Target, a ribonuclease from the Terrabacteria group: MSALRVPALLLSLLLPSCSAQTEAQGQATRSVPTQSAPVPAPRKSPPQPTRDPVSGLAYVNVAQLPREGQQMLTLIGKGGPFRYSKDGVTFGNREGLLPRQARGYYREYTVKTPGESDRGARRIVCGGQPVTSTAECYYTADHYASFRRIRP

Starting minibinder: GRLSAAARRRIARMVYKVMREEAGGRDLDRPDEPFRKRVVEEARRRVARRRIPVTDAQLEAMVKQEMRRAQQ

Here is the predicted structure of the unmutated complex.
């Protein structure tokens, strides 16, 4: 019977690193006074690359995915739960549209299309280890006929 | 001859839509030969109606490819 007793006493102490006070902002405590000096314009950033040189695919930013795709990336990072029995299964990459890798390297996940009663055509495919990594993921909206690389 | 990549993607999307309609909500994991024939026949009607210049052999190959995609 037992037993158990493990007081995992690990310290978690990082509460507050920042109380910075917050401005709990919510409260409009502080207004921003009108300053006479204009803020210098930031330097123009160089354009982001539009294609991933490893895959040759166009990028898509996470924020440009449908909301259900963004939610799926979060679920992948947590290891689920997943809605469909096909979520997390091996994706074979038989057409070679993604970089060539050993069998079992890629996994696929359904991105729900609102209003459709079936799995629809939207998917995320991720590769590499651990299986919860989202560092290498690709998005298709056309049932594997083309992909974009999700920008990490 | 050869279809452009854009034309192939357009036809692939139409074929997958036909597959989903013919499946009626059933799983697409193991399509049988009668199912494949219904998909091919409906896909042929749609390409004819839209006057898409694809041969019968090309269309059947694309249906087979889309079925493989569904089985991954």
């Amino acid at each position: 019977m037992s037993a158990l007793r493990v007081p995992a006493l690990l310290l978690s102490l990082l509460l507050p690193s920042c109380s910075a006070q917050t401005e709990a902002q919510g409260q409009a405590t502080r207004s921003v006074p009108t300053q006479s000096a204009p803020v210098p314009a930031p330097r123009k950033s160089p354009p982001q690359p539009t294609r991933d040189p490893v895959s040759g695919l166009a990028y898509v930013n996470v924020a440009q995915l449908p909301r259900e795709g963004q939610q799926m990336l979060t679920l992948i990072g947590k290891g689920g739960p997943f809605r469909y029995s096909k979520d997390g299964v091996t994706f074979g990459n038989r057409e070679g549209l993604l970089p060539r890798q050993a069998r079992g390297y890629y996994r696929e996940y359904t991105v729900k299309t609102p209003g459709e009663s079936d799995r629809g055509a939207r998917r995320i495919v991720c590769g590499g280890q651990p299986v919860t990594s989202t560092a290498e993921c690709y998005y298709t909206a056309d049932h594997y006929a083309s992909f974009r690389r999700i920008r990490p | 001859g050869r279809l452009s990549a854009a034309a192939r993607r357009r036809i692939a999307r139409m074929v997958y839509k036909v597959m989903r309609e013919e499946a009626g909500g059933r799983d697409l994991d193991r399509p049988d030969e009668p199912f494949r024939k219904r998909v091919v026949e409906e896909a042929r009607r749609r390409v004819a109606r839209r006057r898409i210049p694809v041969t019968d052999a090309q269309l059947e190959a694309m249906v087979k490819q889309e079925m493989r995609r569904a089985q991954q």

The site consisted mostly of target loops. On the binder's first helix, Y16 lay against target G120, A121 and H143, while R20 formed salt bridges with E116 and D118. On the third helix, E66 hydrogen-bonded to target H143, and Q65 and R69 met E95. Throughout, residues numbered up to 72 are the binder's, and higher numbers are the target's.

All structures and binding effects here were computed, so read them as predictions. The template is the best design at each stage.

## Design 1

Changing Y to E at position 16 and R to M at position 44 gave a large predicted loss. Y16 had packed against the target and hydrogen-bonded to the G120 backbone, whereas R44, on the second helix, had no steady contact. No reliable pose emerged. Losing the ring is the likelier cause, though the changes were not separated.

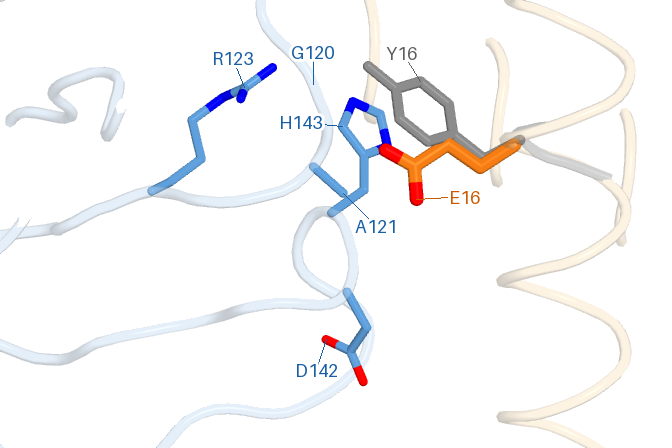
Y to E at position 16, overlaid on the template's pose near target G120, A121 and H143, with the old side chain gray, the new orange and target residues blue. Only one of the repeated predictions is pictured each time, with dashes for its possible hydrogen bonds; a bond that most other predictions lack is treated as absent in the text.

## Design 2

Y to F at position 16 with Q to E at position 65 was predicted to be harmless, but no improvement. F16 kept the ring's packing without the hydrogen bond. E65 gained a salt bridge to target R94 but put negative charge beside E95, its former hydrogen-bond partner. The template stayed.

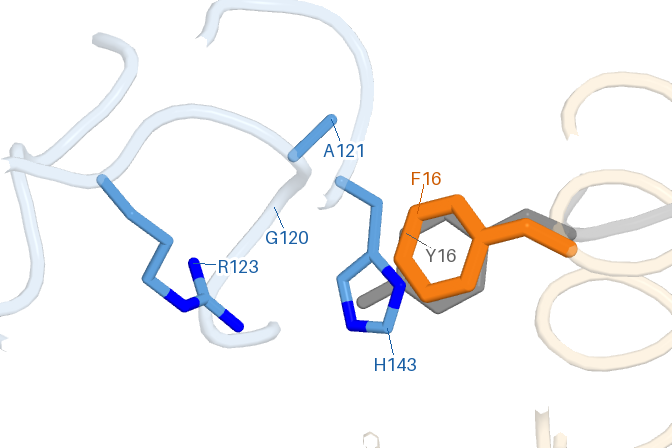
Y to F at position 16, beside target G120, A121 and H143.

## Design 3

With Y to M at position 16 and Y replacing R at position 69, the design was far inferior by the score. It lacked both the ring at 16 and the salt bridge from R69 to target E95, and could not be placed confidently. Either change might have been responsible.

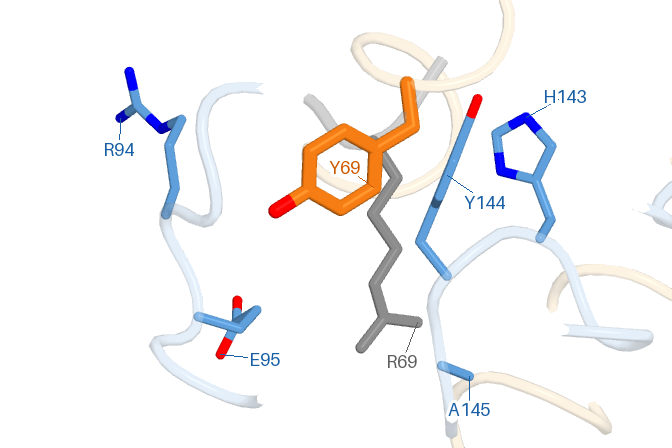
R to Y at position 69, near target E95, Y144 and A145.

## Design 4

Y to M at position 16, paired with R to E at position 45, was predicted to be very harmful. The pose was again uncertain. Since R45 had no steady target contact, suspicion fell on methionine, which is hydrophobic but lacks a flat face to lay against the target backbone.

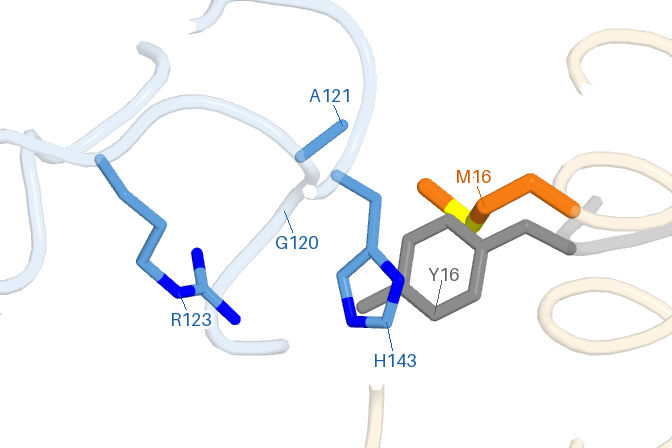
Y to M at position 16, near target G120, A121 and H143.

## Design 5

R to F at position 69 alone brought a large predicted loss. Arginine had paired with target E95 and packed against Y144 and A145. Phenylalanine cannot form that salt bridge, and on this template no dependable pose remained.

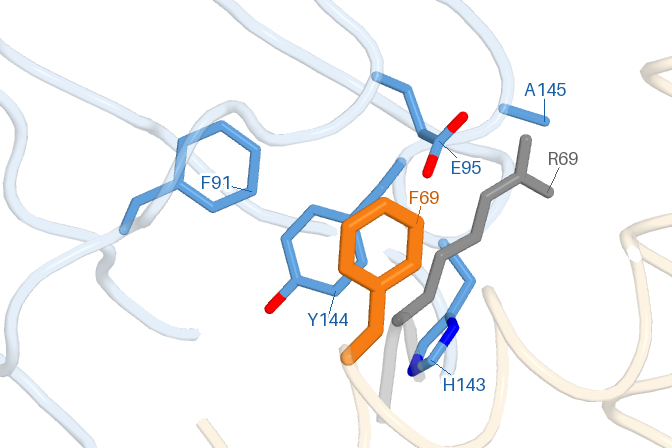
R to F at position 69, near target F91, E95 and Y144.

## Design 6

After E to H at position 66, the binder was predicted to bind much more weakly. E66 had hydrogen-bonded to target H143, and the new complex was unresolved. Histidine may have lacked the reach or charge to replace the carboxylate.

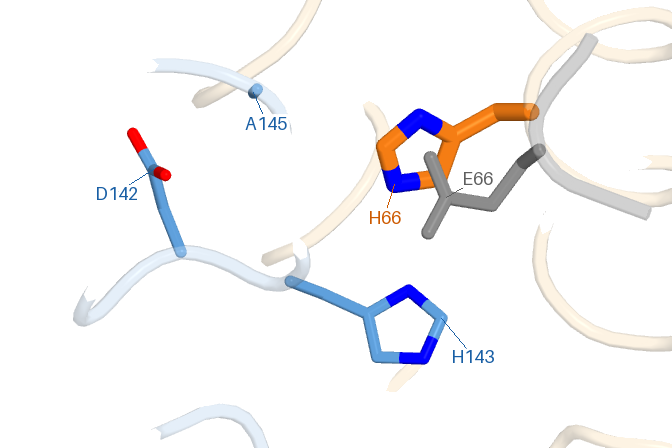
E to H at position 66, near target H143.

## Design 7

Y to F at position 16, made alone, was predicted to be helpful. The ring still packed against target G120, A121 and H143, so the hydroxyl's hydrogen bond appeared dispensable, perhaps because it did not repay the cost of shedding water. This became the template, and the comparison suggested that E65 had cancelled the benefit in design 2.

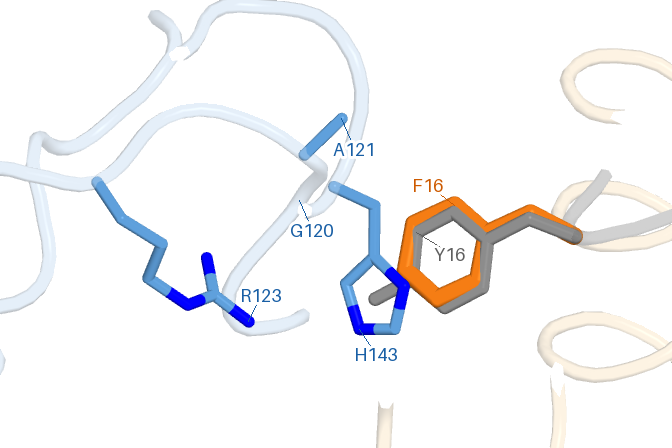
Y to F at position 16, against target G120, A121 and H143.

## Design 8

A to M at position 12 with Q to E at position 65 was inferior by the score. M12 only grazed target E95, where alanine had made no steady contact. E65 exchanged a hydrogen bond to E95 for a close approach of like charges. Repulsion plausibly outweighed new salt bridges from R8 and R13, though M12 may have contributed.

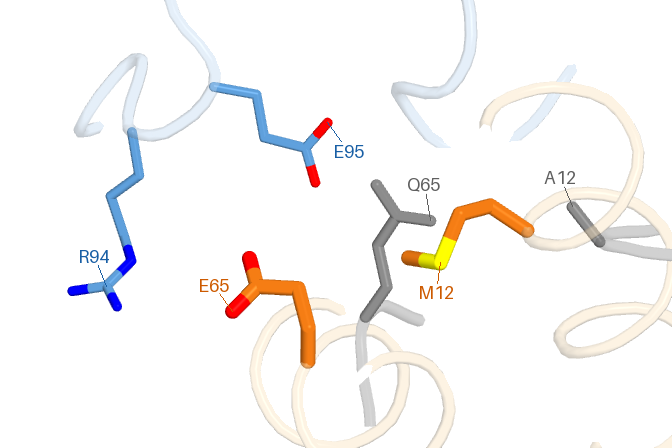
Q to E at position 65 and A to M at position 12, near target R94 and E95.

## Design 9

F to E at position 16 was predicted to be very harmful. A carboxylate replaced the ring that had covered target G120, A121 and H143, and no credible pose survived. This single change supported the need for a ring suggested by design 1.

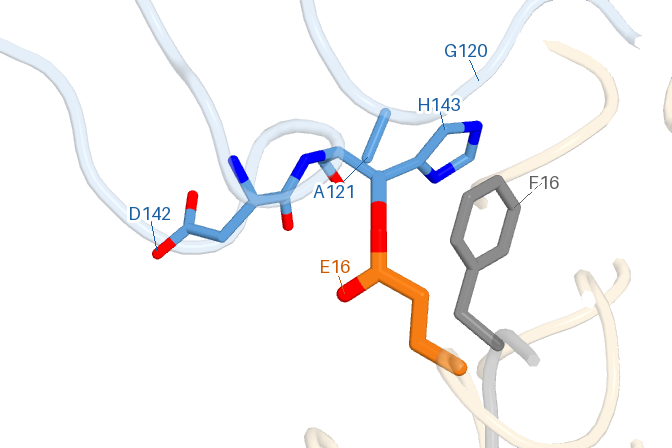
F to E at position 16, near target G120, A121 and H143.

## Design 10

Combining F to N at position 16 with Q to H at position 72 produced a large predicted loss. In the template, the terminal Q72 had packed against target F91 and R94 and hydrogen-bonded to that loop's backbone. The new pose was unreliable, which losing the ring at 16 could alone explain.

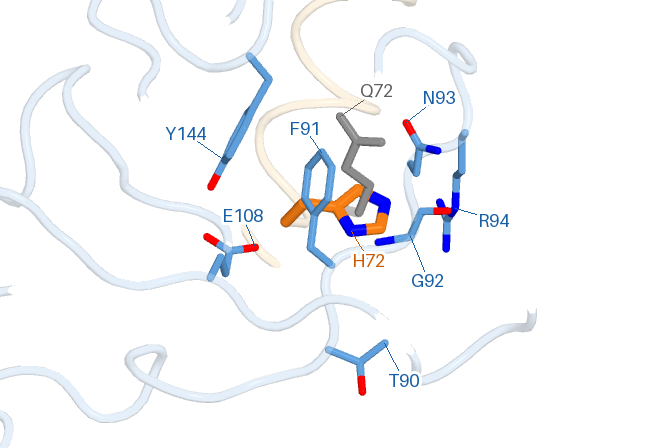
Q to H at position 72, overlaid on the template's pose near target F91, G92, N93 and R94.

## Design 11

R to K at position 26 with R to F at position 69 gave a predicted gain, and both were carried forward. K26, in a loop, merely brushed target D118. F69 gave up the salt bridge but packed among F91, E95, H143 and Y144, a largely aromatic pocket suited to a ring. Binder R13 also gained a salt bridge to D142. Unlike design 5, this one carried F16 and K26, so the effect of F69 apparently depended on its background.

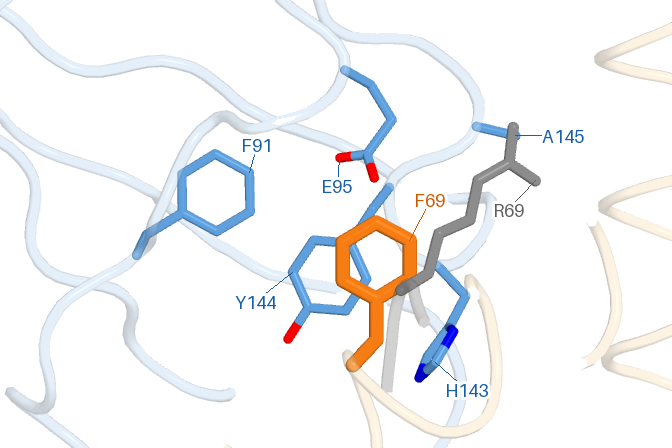
R to F at position 69, among target F91, E95, H143 and Y144.

## Design 12

D to G at position 27 left the design far inferior by the score. This loop aspartate had packed against target D118 and R119 and hydrogen-bonded to the R119 backbone. Glycine removed the side chain and probably loosened the loop, leaving the pose in doubt.

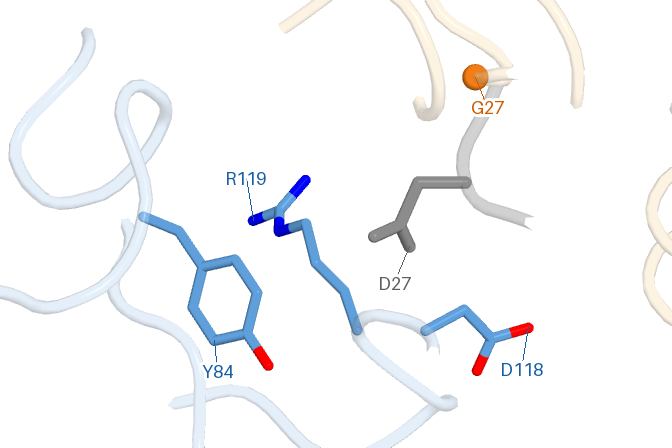
D to G at position 27, near target D118 and R119.

## Design 13

E to M at position 66 caused a large predicted loss. Methionine packed against target H143 and A145, with a backbone hydrogen bond replacing the side-chain one. The binder shifted, and R13 lost its salt bridge to D142. Together with design 6, this suggested that glutamate helped set the binder's position.

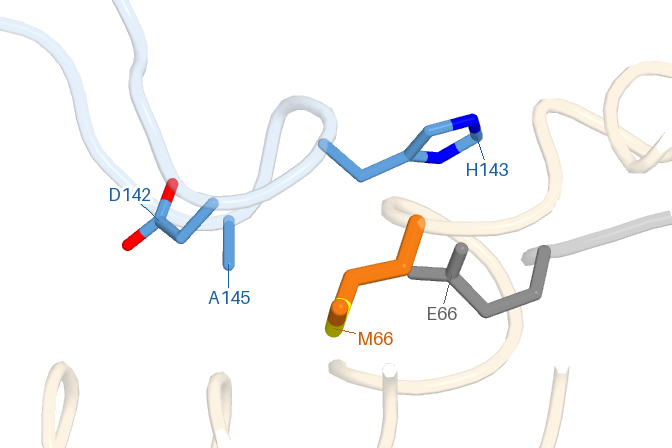
E to M at position 66, near target H143 and A145.

## Design 14

With R to Y at position 20, the binder was predicted to bind far more weakly. Arginine had bridged the acidic target pair E116 and D118. A neutral ring could not supply that charge, and no confident placement was found.

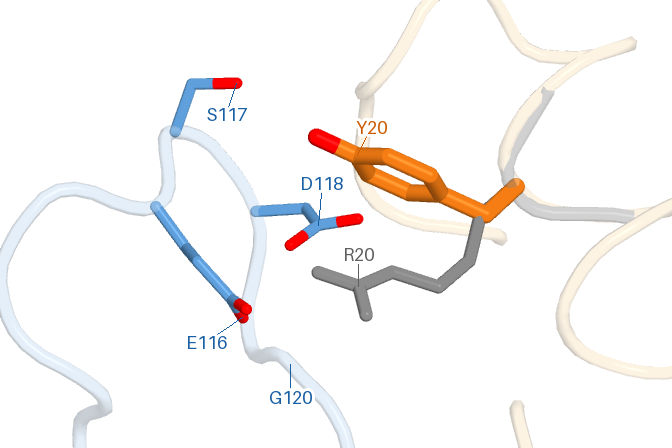
R to Y at position 20, overlaid on the template's pose near target E116 and D118.

## Design 15

L to N at position 28 was predicted to be very harmful. Leucine had contacted target K86 only through its backbone, so the contacts hardly explain why the pose became uncertain. Its side chain may have supported the binder's own loop.

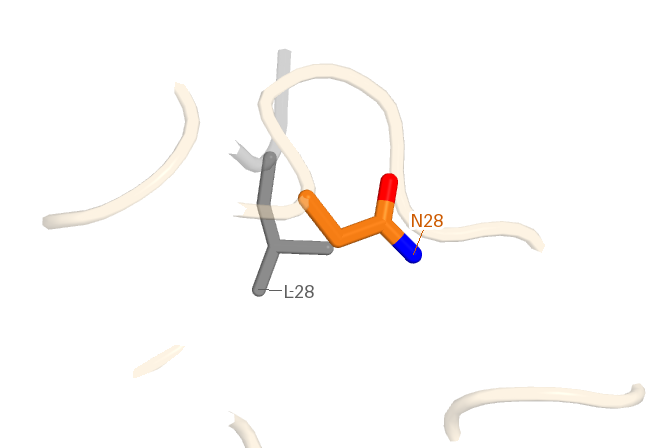
L to N at position 28, with no target residue close enough to show.

## Design 16

V to A at position 40 was superior by the score and entered the template. Neither side chain on the second helix made steady target contact, and L28 lost its backbone hydrogen bond to target K86. The contacts do not explain the gain.

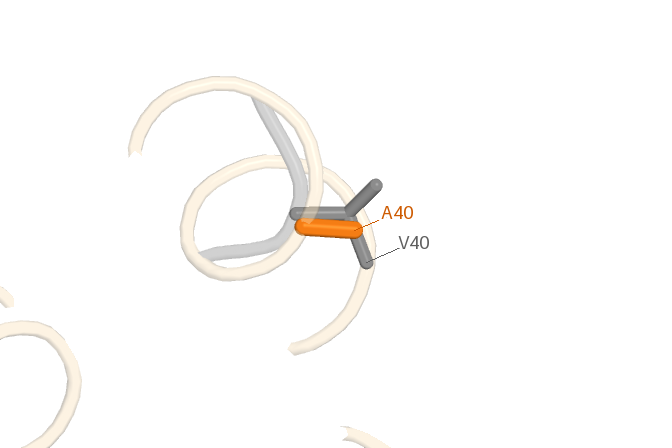
V to A at position 40, with no target residue close enough to show.

## Design 17

M to L at position 19 led to a large predicted loss. Methionine, on the first helix, had lightly touched target H143, and leucine did not. So small a contact is an incomplete explanation, and the branched side chain may have disturbed the binder's packing.

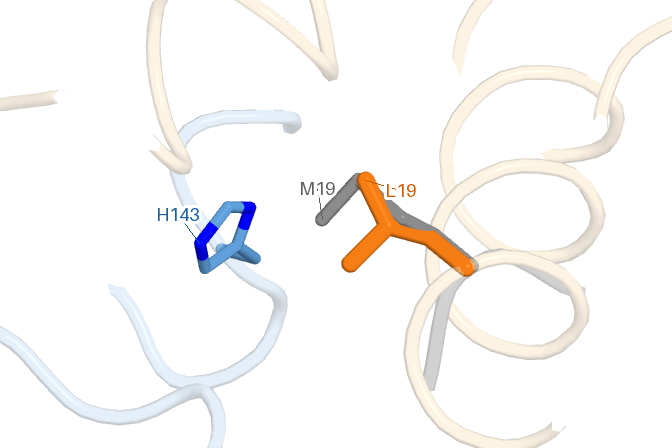
M to L at position 19, near target H143.

## Design 18

K to E at position 26 together with Q to S at position 65 proved far inferior by the score. E26 still grazed target D118, now with matching charge, while S65 traded packing against E95 for a hydrogen bond. Either repulsion or lost packing could have been to blame.

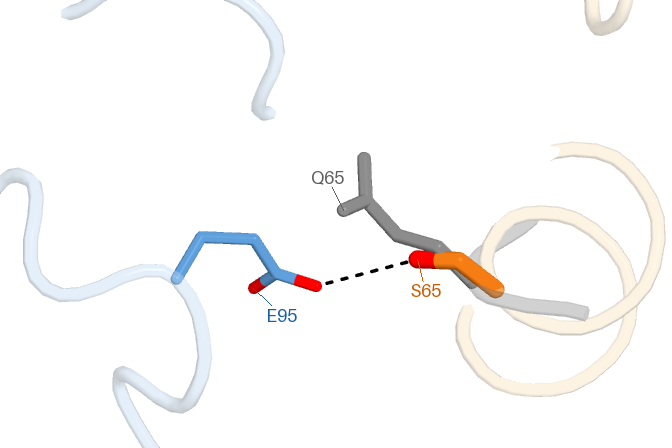
Q to S at position 65, beside target E95.

## Design 19

F to R at position 69, a reversal, was predicted to be very harmful. The salt bridge to target E95 returned, but this residue's packing against F91 and H143 disappeared, as did the hydrogen bond from binder G25 to S117. This isolated the value of F69 on this template.

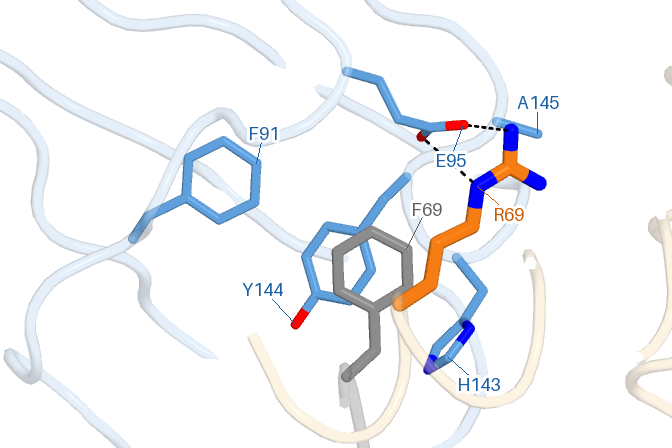
F to R at position 69, near target F91, E95, H143 and Y144.

## What the target wants

Design 16 was best overall and far superior to the start by the score, with a confidently modelled interface. It carried F16, K26, A40 and F69.

Final sequence: GRLSAAARRRIARMVFKVMREEAGGKDLDRPDEPFRKRVAEEARRRVARRRIPVTDAQLEAMVKQEMRFAQQ

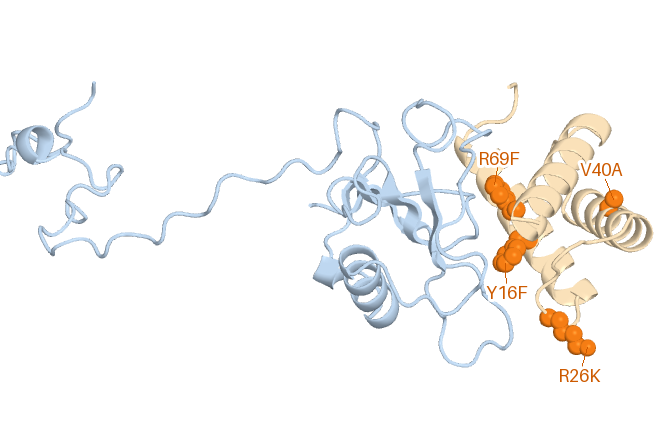
The final complex, with the target pale blue, the binder pale orange and side chains that differ from the start as orange spheres.

The predictions favor two phenylalanines: F16 against target G120, A121 and H143, and, with F16 and K26 present, F69 among F91, E95, H143 and Y144. Around them they favor arginine at 20 for E116 and D118, aspartate at 27 for the R119 backbone, and glutamate at 66 for H143. R13 and R68 added modelled salt bridges to D142 and E95, though neither was varied.

They argue against nonaromatic residues at 16 and, less certainly, acidic residues at 26 or 65, next to the target's own acids. They also favor keeping M19, L28 and A40, whose side chains mattered despite little or no target contact.